Researcher: The target is a TIGR02301 family protein from Methylobacterium: MRPTLRPTLLLALTGALVGGAAGAQGIRNAAPPRALETAAYVFAAANVCGYRIGTAPFEALLARYQVSIEDVRPPRGPFGAKVQTIFTLMSNQMMQNRDAACRAVAGEYGPEGTVAPGILLPAAPAEPPAKQP

The starting design is an antibody Fv: VH: EVQLVQSGAEVKKPGASVKVSCKASGYTSTDYPIHWVRQAPGQGLEWIGYIFLDDGLTTYRRKFQGRVTMTADTSTSTVYMELSSLRSEDTAVYYCARNPVPDEEDDEDYWGQGTLVTVSS VL: DVQVTQSPSSLSASVGDRVTITCRSSQSLDNVFPWYFLSWYLHKPGKAPQLLIYEASKKFSGVPDRFSGSGSGTDFTLTISSLQPEDFATYYCQQELIPPWTFGQGTKVEIK

Predicted starting complex, target first:
Amino acid sequence: MRPTLRPTLLLALTGALVGGAAGAQGIRNAAPPRALETAAYVFAAANVCGYRIGTAPFEALLARYQVSIEDVRPPRGPFGAKVQTIFTLMSNQMMQNRDAACRAVAGEYGPEGTVAPGILLPAAPAEPPAKQP
Amino acid sequence: EVQLVQSGAEVKKPGASVKVSCKASGYTSTDYPIHWVRQAPGQGLEWIGYIFLDDGLTTYRRKFQGRVTMTADTSTSTVYMELSSLRSEDTAVYYCARNPVPDEEDDEDYWGQGTLVTVSS
Amino acid sequence: DVQVTQSPSSLSASVGDRVTITCRSSQSLDNVFPWYFLSWYLHKPGKAPQLLIYEASKKFSGVPDRFSGSGSGTDFTLTISSLQPEDFATYYCQQELIPPWTFGQGTKVEIK
Repeated sequence: MRPTLRPTLLLALTGALVGGAAGAQGIRNAAPPRALETAAYVFAAANVCGYRIGTAPFEALLARYQVSIEDVRPPRGPFGAKVQTIFTLMSNQMMQNRDAACRAVAGEYGPEGTVAPGILLPAAPAEPPAKQP
Repeated sequence: EVQLVQSGAEVKKPGASVKVSCKASGYTSTDYPIHWVRQAPGQGLEWIGYIFLDDGLTTYRRKFQGRVTMTADTSTSTVYMELSSLRSEDTAVYYCARNPVPDEEDDEDYWGQGTLVTVSS
Repeated sequence: DVQVTQSPSSLSASVGDRVTITCRSSQSLDNVFPWYFLSWYLHKPGKAPQLLIYEASKKFSGVPDRFSGSGSGTDFTLTISSLQPEDFATYYCQQELIPPWTFGQGTKVEIK
């Protein structure tokens, strides 16, 4: 019964998962499948593509589903284990065609993103040096 | 009050299979997967994989892919890990674990007691 | 897979010593927002592993104040400020960014 996840199929499976979650509308069930999949997609893009997450726009996006960043925090947040599972599948899918996947997600969530702008921002400068006392 | 109770020690020959059970007693949320971790003598901890109780979704470490199978029986709140084509290197203590959410009042990291599996000719 | 490597593999110390253990990851563990996907465990023979630190620096419930974690990016440190008799154990870091959730090889802390 495990869904097969691909970038395009993730959007289709999001629709199916949302349909399955329709009967779970409540505060305790305020994390619909689309919210978890959206969070996982943003996290996968940050991990695979090296984008930074714009905190305020991302919080605003999640607030549309009545969830917080902490609710979806992988792996230990209240929905974190499920988000981590989706995130892992999406990361593996993105790596199969990384350049195309990273361009597509930037078009969706980048500074002028068509789905939600300002969520994924250009990579920070080179990794900071190791910090020791 | 949540406890993970594992099946007893096993002695197996090379090439055989072993199936270790992990029963959750008390309240067990299906929101958290059950992980399997092992420690061979003189070795460190090694993550094997996890399974979600609610839908049976699994993820295995690549080195075990093809030899490990995890299954769940939600009616008994029990997960199973089966390791096939056993080798002497598979001698280890096998643990199941359910890690708590950090900001809950629960102050224990839920681990089973461990199951010693010995593979010897 | 994301690998984590600990240093040292073992050390000898006396009660009261300050102990520092490092963990280095093959990729950054703080790319996803300000979260740190690194935990520290204590493990004694015959017992299950015990969580000490999560998110690189947050102490798990009931963990004594002498334990602290720090670091960012690929480099992380567990510090025991004043070693106690019950702290002689093997310590593991574990990355939690993406499965497989790999452990470091361990650091055995032995009585001197």

How does it sit, numbering each chain sequentially?

Modeller: Light CDR-L1 covers target F43, I69 and the R73 to P75 loop segment, while CDR-L3 reaches target N47, R76, Q84 and T88. Heavy CDR-H2 meets target A81, K82 and T85 along a helix, and CDR-H3 rests on target R76. All structures and binding effects here are computed and would need confirming by experiment.

Researcher: Heavy F52 lies against target A81 and K82, and light N31 grazes target A46 and Y51. Which way does binding move with heavy F52Y/light N31D?

Modeller: Predicted binding hardly moves, so the parent sequence stays. Heavy Y52 keeps the packing and hydrogen-bonds to the backbone of target P78, A81 and K82, while light D31 only brushes target K131. Other contacts come and go as the pose shifts, perhaps cancelling any gain.

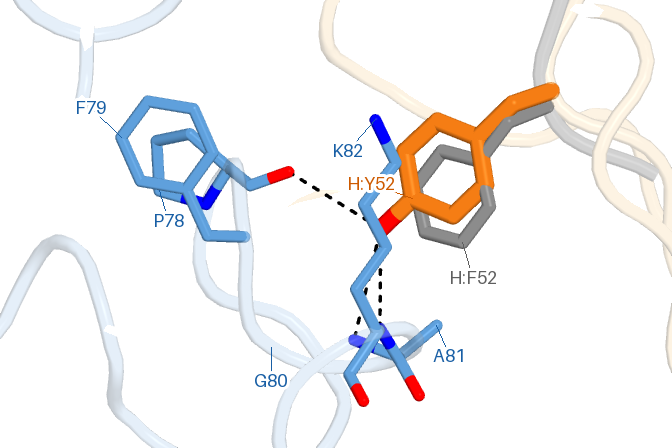
Heavy F52Y beside target P78 to K82, with the old side chain gray, the new one orange and target residues blue. Dashes in these pictures mark polar contacts in a single prediction; the text goes by what most predictions agree on, which may be fewer bonds.

Researcher: Light E55, in CDR-L2, forms a salt bridge with target R73. How would you characterise light E55R?

Modeller: Predicted binding is severely impaired, and the mutation is dropped. No reliable pose emerges, probably because an attraction to target R73 becomes repulsion between positive charges.

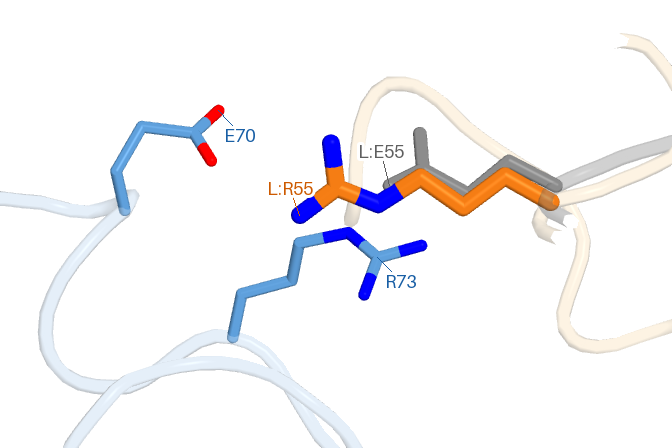
Light E55R with target E70 and R73, overlaid on the parent's pose.

Researcher: Heavy P102, in CDR-H3, rests on target R76. Does heavy P102L enhance binding?

Modeller: No, modelled binding is essentially unaltered, and proline stays. Leucine also lies against target R76 and adds a hydrogen bond between their backbones, so either residue seems to serve.

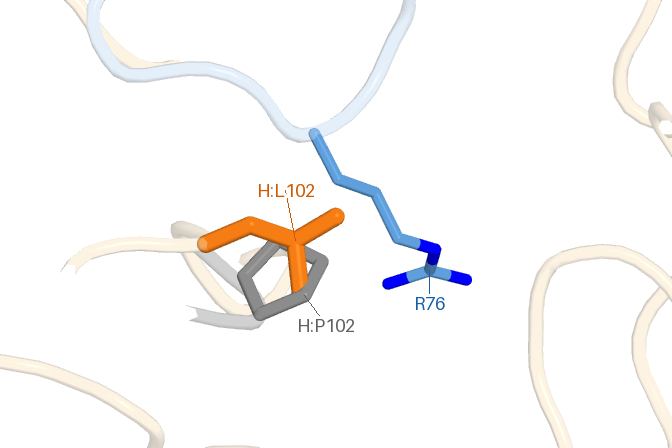
Heavy P102L beside target R76.

Researcher: In CDR-L1, light N31 has only its glancing contacts, while light W35 covers target F43, I69, R73 and P74. Could light N31V/W35Y give a tighter hold?

Modeller: No, the expected hold stays similar, and neither mutation is kept. Valine meets target N47, while the smaller aromatic ring keeps all the tryptophan's partners except P74. The gain and loss may balance.

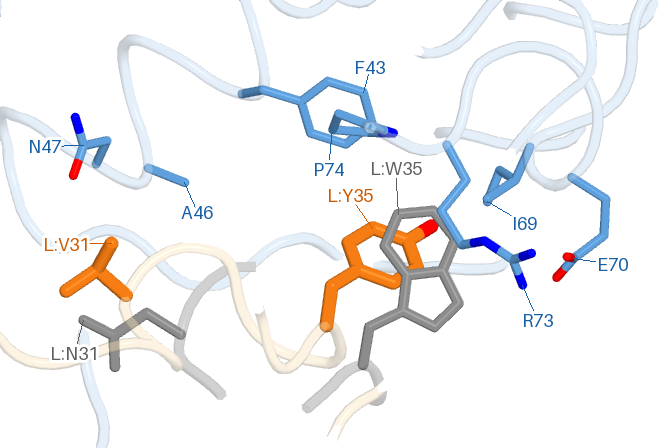
Light N31V/W35Y among target F43, N47, I69, R73 and P74.

Researcher: Heavy Y50, in CDR-H2, hydrogen-bonds to target T85. In which direction does heavy Y50R take binding?

Modeller: Predicted binding deteriorates sharply, so tyrosine stays. The design has no dependable pose. A flexible, charged arginine may fit poorly where a rigid ring presents a hydroxyl to the helix.

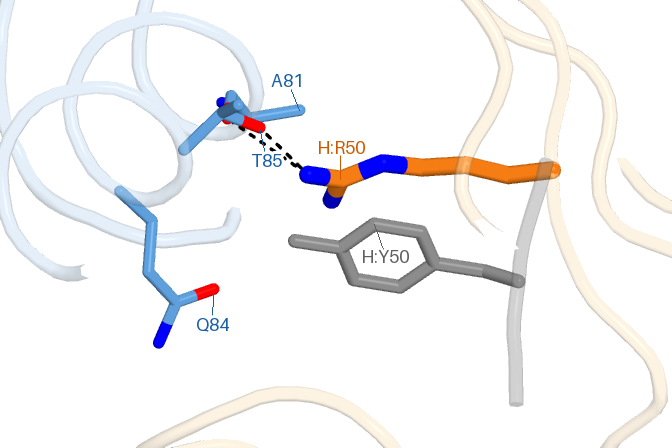
Heavy Y50R with target A81, Q84 and T85.

Researcher: Heavy N99, in CDR-H3, skims target R76. Light E96, in CDR-L3, forms a salt bridge with that arginine, touches target P75 and makes a backbone hydrogen bond to target Q84. What is the outcome of heavy N99D/light E96W?

Modeller: Computed binding is impaired, and the parent sequence stands. Light W96 retains the P75 and Q84 contacts but loses the salt bridge. Heavy D99 only grazes target P75, and light F37 and W101 come off that proline. The lost charge pair is a plausible cause, though neither mutation is isolated.

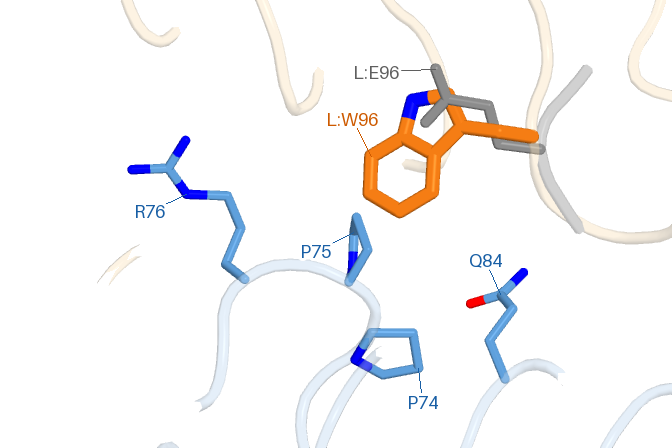
Light E96W with target P74, P75, R76 and Q84.

Researcher: Light L97, in CDR-L3, sits against target N47 and hydrogen-bonds through its backbone to target Q84. Does changing it alongside heavy N99, as heavy N99T/light L97V, enhance binding?

Modeller: No, it greatly reduces predicted binding, and both mutations are discarded. No trustworthy pose is available. The shorter, beta-branched valine might distort the loop, but the heavy mutation could also be responsible.

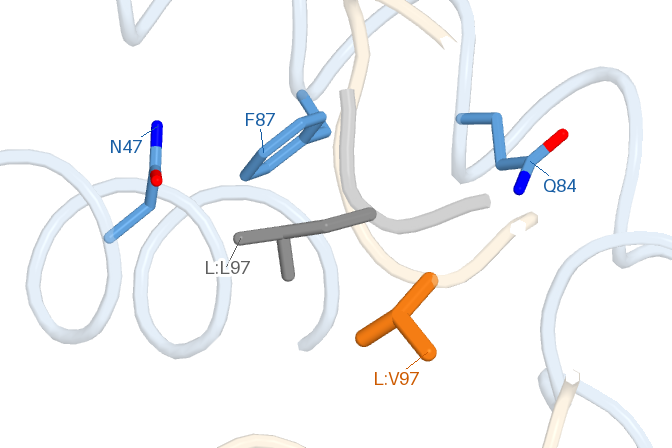
Light L97V with target N47, Q84 and F87.

Researcher: Could light L97G alone, at that same contact with target N47 and Q84, tighten the hold?

Modeller: No, the modelled hold is far looser, with no settled pose, so leucine stays. Glycine can still make backbone hydrogen bonds, which suggests that leucine supplies needed packing or steadies the loop.

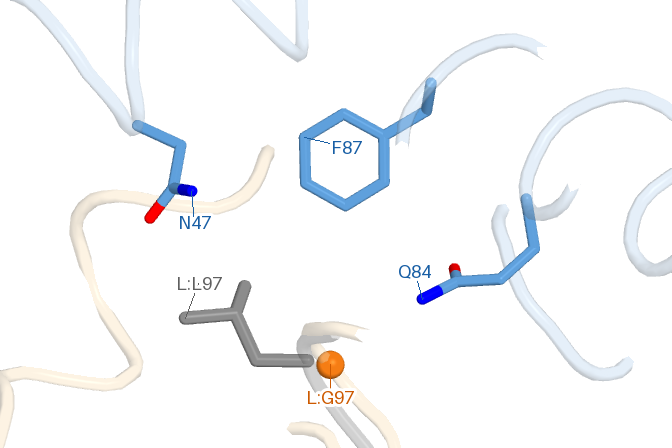
Light L97G with target N47, Q84 and F87, overlaid on the parent's pose.

Researcher: Light F37, in CDR-L1, lies on target P74 and P75, and light N31 brushes target A46 and Y51. Which way does binding go with light N31L/F37Y?

Modeller: Predicted binding improves, and this becomes the parent sequence. Leucine packs against target F43, while tyrosine keeps both prolines and hydrogen-bonds to the P74 backbone. In the shifted pose, heavy Y32 engages target R76 and light V32 reaches target I53, though light W101 leaves target P75. Nonpolar packing and the added hydroxyl may both help, but their shares cannot be separated.

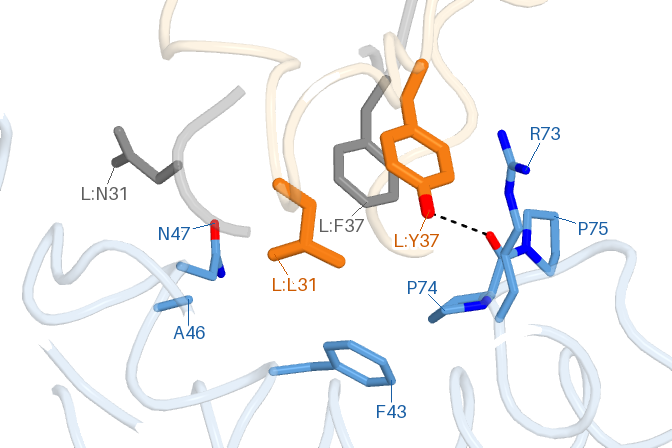
Light N31L/F37Y with target F43, P74, P75 and nearby residues.

Researcher: Heavy R98, in CDR-H3, has no lasting target contact, and light V32, in CDR-L1, touches target F43 and I53. How does heavy R98Y/light V32F fare?

Modeller: Computed binding is badly impaired, so neither is kept. Phenylalanine meets target F43, A46 and F87 but leaves I53. Heavy Y98 stays off the target, while heavy Y32 and P100 lose target R76. The bulkier light residue may displace the binder, or the heavy mutation may reshape CDR-H3.

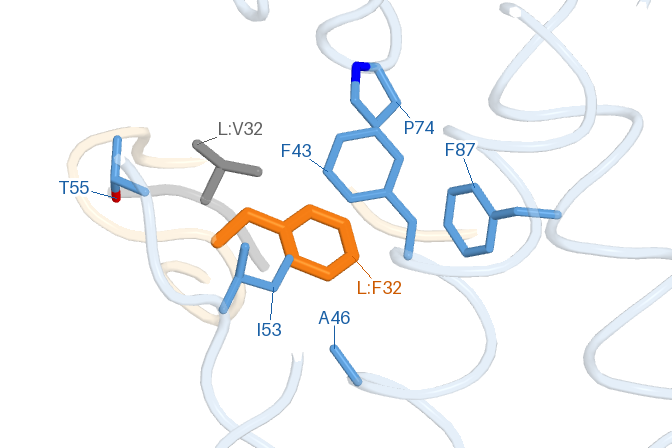
Light V32F among target F43, A46, I53 and F87.

Researcher: Heavy E108, in CDR-H3, makes no consistent target contact. Does heavy E108F enhance binding?

Modeller: Yes, it enhances predicted binding and joins the parent sequence. The pose shifts, but phenylalanine makes no consistent target contact either, so the contacts do not explain the gain.

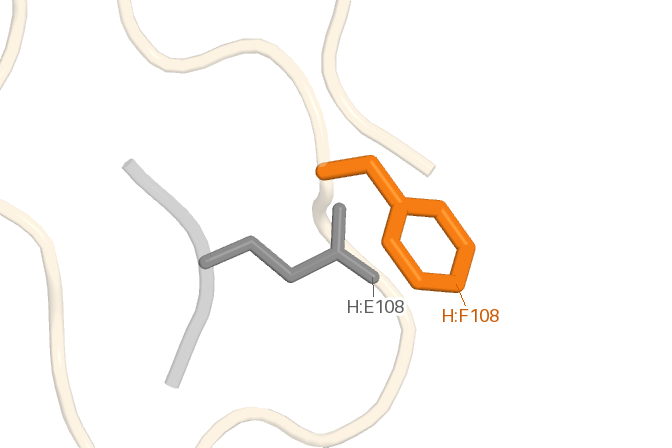
Heavy E108F, with no target residue close enough to draw.

Researcher: Heavy L57, in CDR-H2, leans on target K82. Could heavy L57I tighten the hold?

Modeller: No, the expected hold stays similar, and leucine remains. Isoleucine merely brushes target T85, suggesting that this position's packing against K82 contributes little.

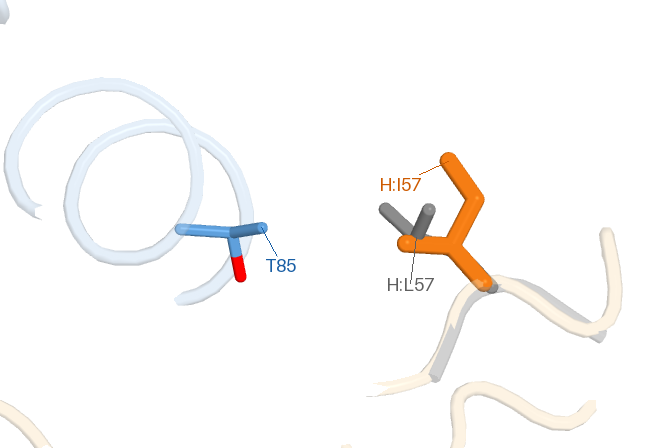
Heavy L57I beside target T85.

Researcher: Heavy D103, in CDR-H3, has no stable partner on the target. Does heavy D103N move binding either way?

Modeller: No real change is predicted, so the parent sequence stays. Asparagine also lacks a partner, and the charge here appears unimportant.

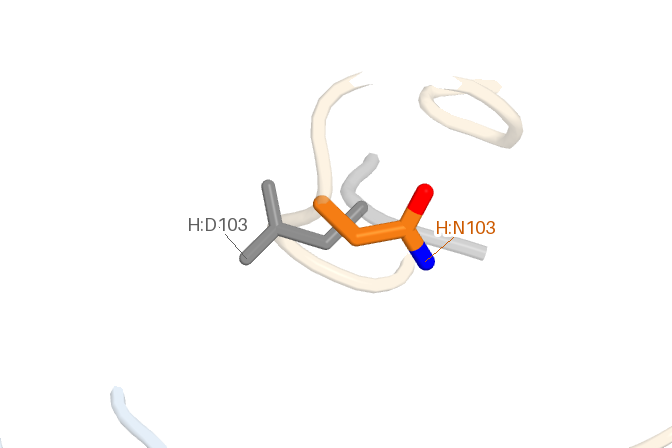
Heavy D103N, with no target residue near enough to show.

Researcher: Heavy N99 now grazes target P75, while light L97 lies against target F87 and keeps its backbone bond to target Q84. How would you characterise heavy N99V/light L97T?

Modeller: Modelled binding is severely impaired, and the design is set aside without a credible pose. Threonine is shorter and more polar than leucine, so lost packing would fit the other light L97 replacements, although heavy N99V may contribute.

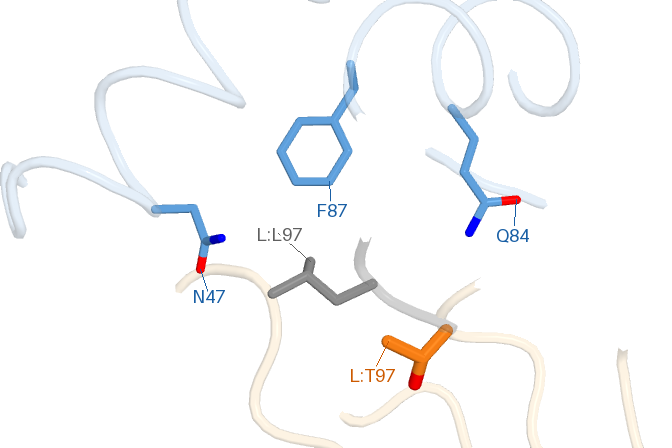
Light L97T with target N47, Q84 and F87.

Researcher: Which design comes out best overall?

Modeller: The one carrying light N31L/F37Y and heavy E108F: VH: EVQLVQSGAEVKKPGASVKVSCKASGYTSTDYPIHWVRQAPGQGLEWIGYIFLDDGLTTYRRKFQGRVTMTADTSTSTVYMELSSLRSEDTAVYYCARNPVPDEEDDFDYWGQGTLVTVSS VL: DVQVTQSPSSLSASVGDRVTITCRSSQSLDLVFPWYYLSWYLHKPGKAPQLLIYEASKKFSGVPDRFSGSGSGTDFTLTISSLQPEDFATYYCQQELIPPWTFGQGTKVEIK

Its predicted binding is far better than the starting design's, with moderate confidence in the interface.

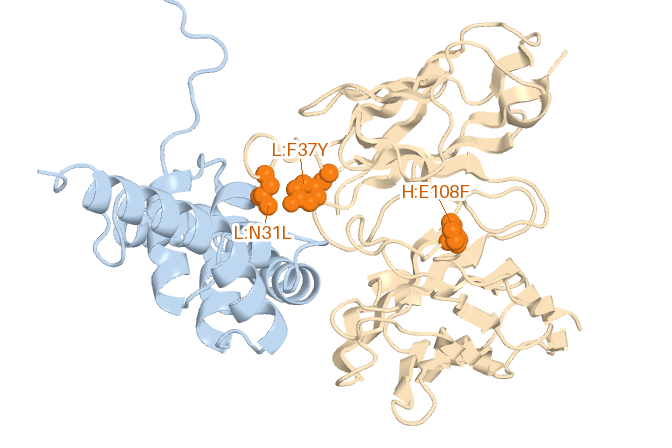
The final complex, with the target pale blue, the binder pale orange and side chains that differ from the start as orange spheres.

Researcher: What does this target want from a binder?

Modeller: The predictions favor acidic residues facing its positive charges: light E55 at target R73, light E96 at target R76, and heavy D54 and D55 at target K82. They favor tyrosine at heavy 50 for target T85, and leucine at light 97 beside target Q84 and F87. As a pair, light L31 and Y37 suit target F43 and the P74 and P75 loop segment. Phenylalanine is preferred to glutamate at heavy 108, for unclear reasons.

They disfavor arginine at light 55 or heavy 50, and stripping away the light L97 side chain. Paired mutations also caution, less directly, against bulky aromatics at light 32 or 96 and against replacing heavy R98 or N99.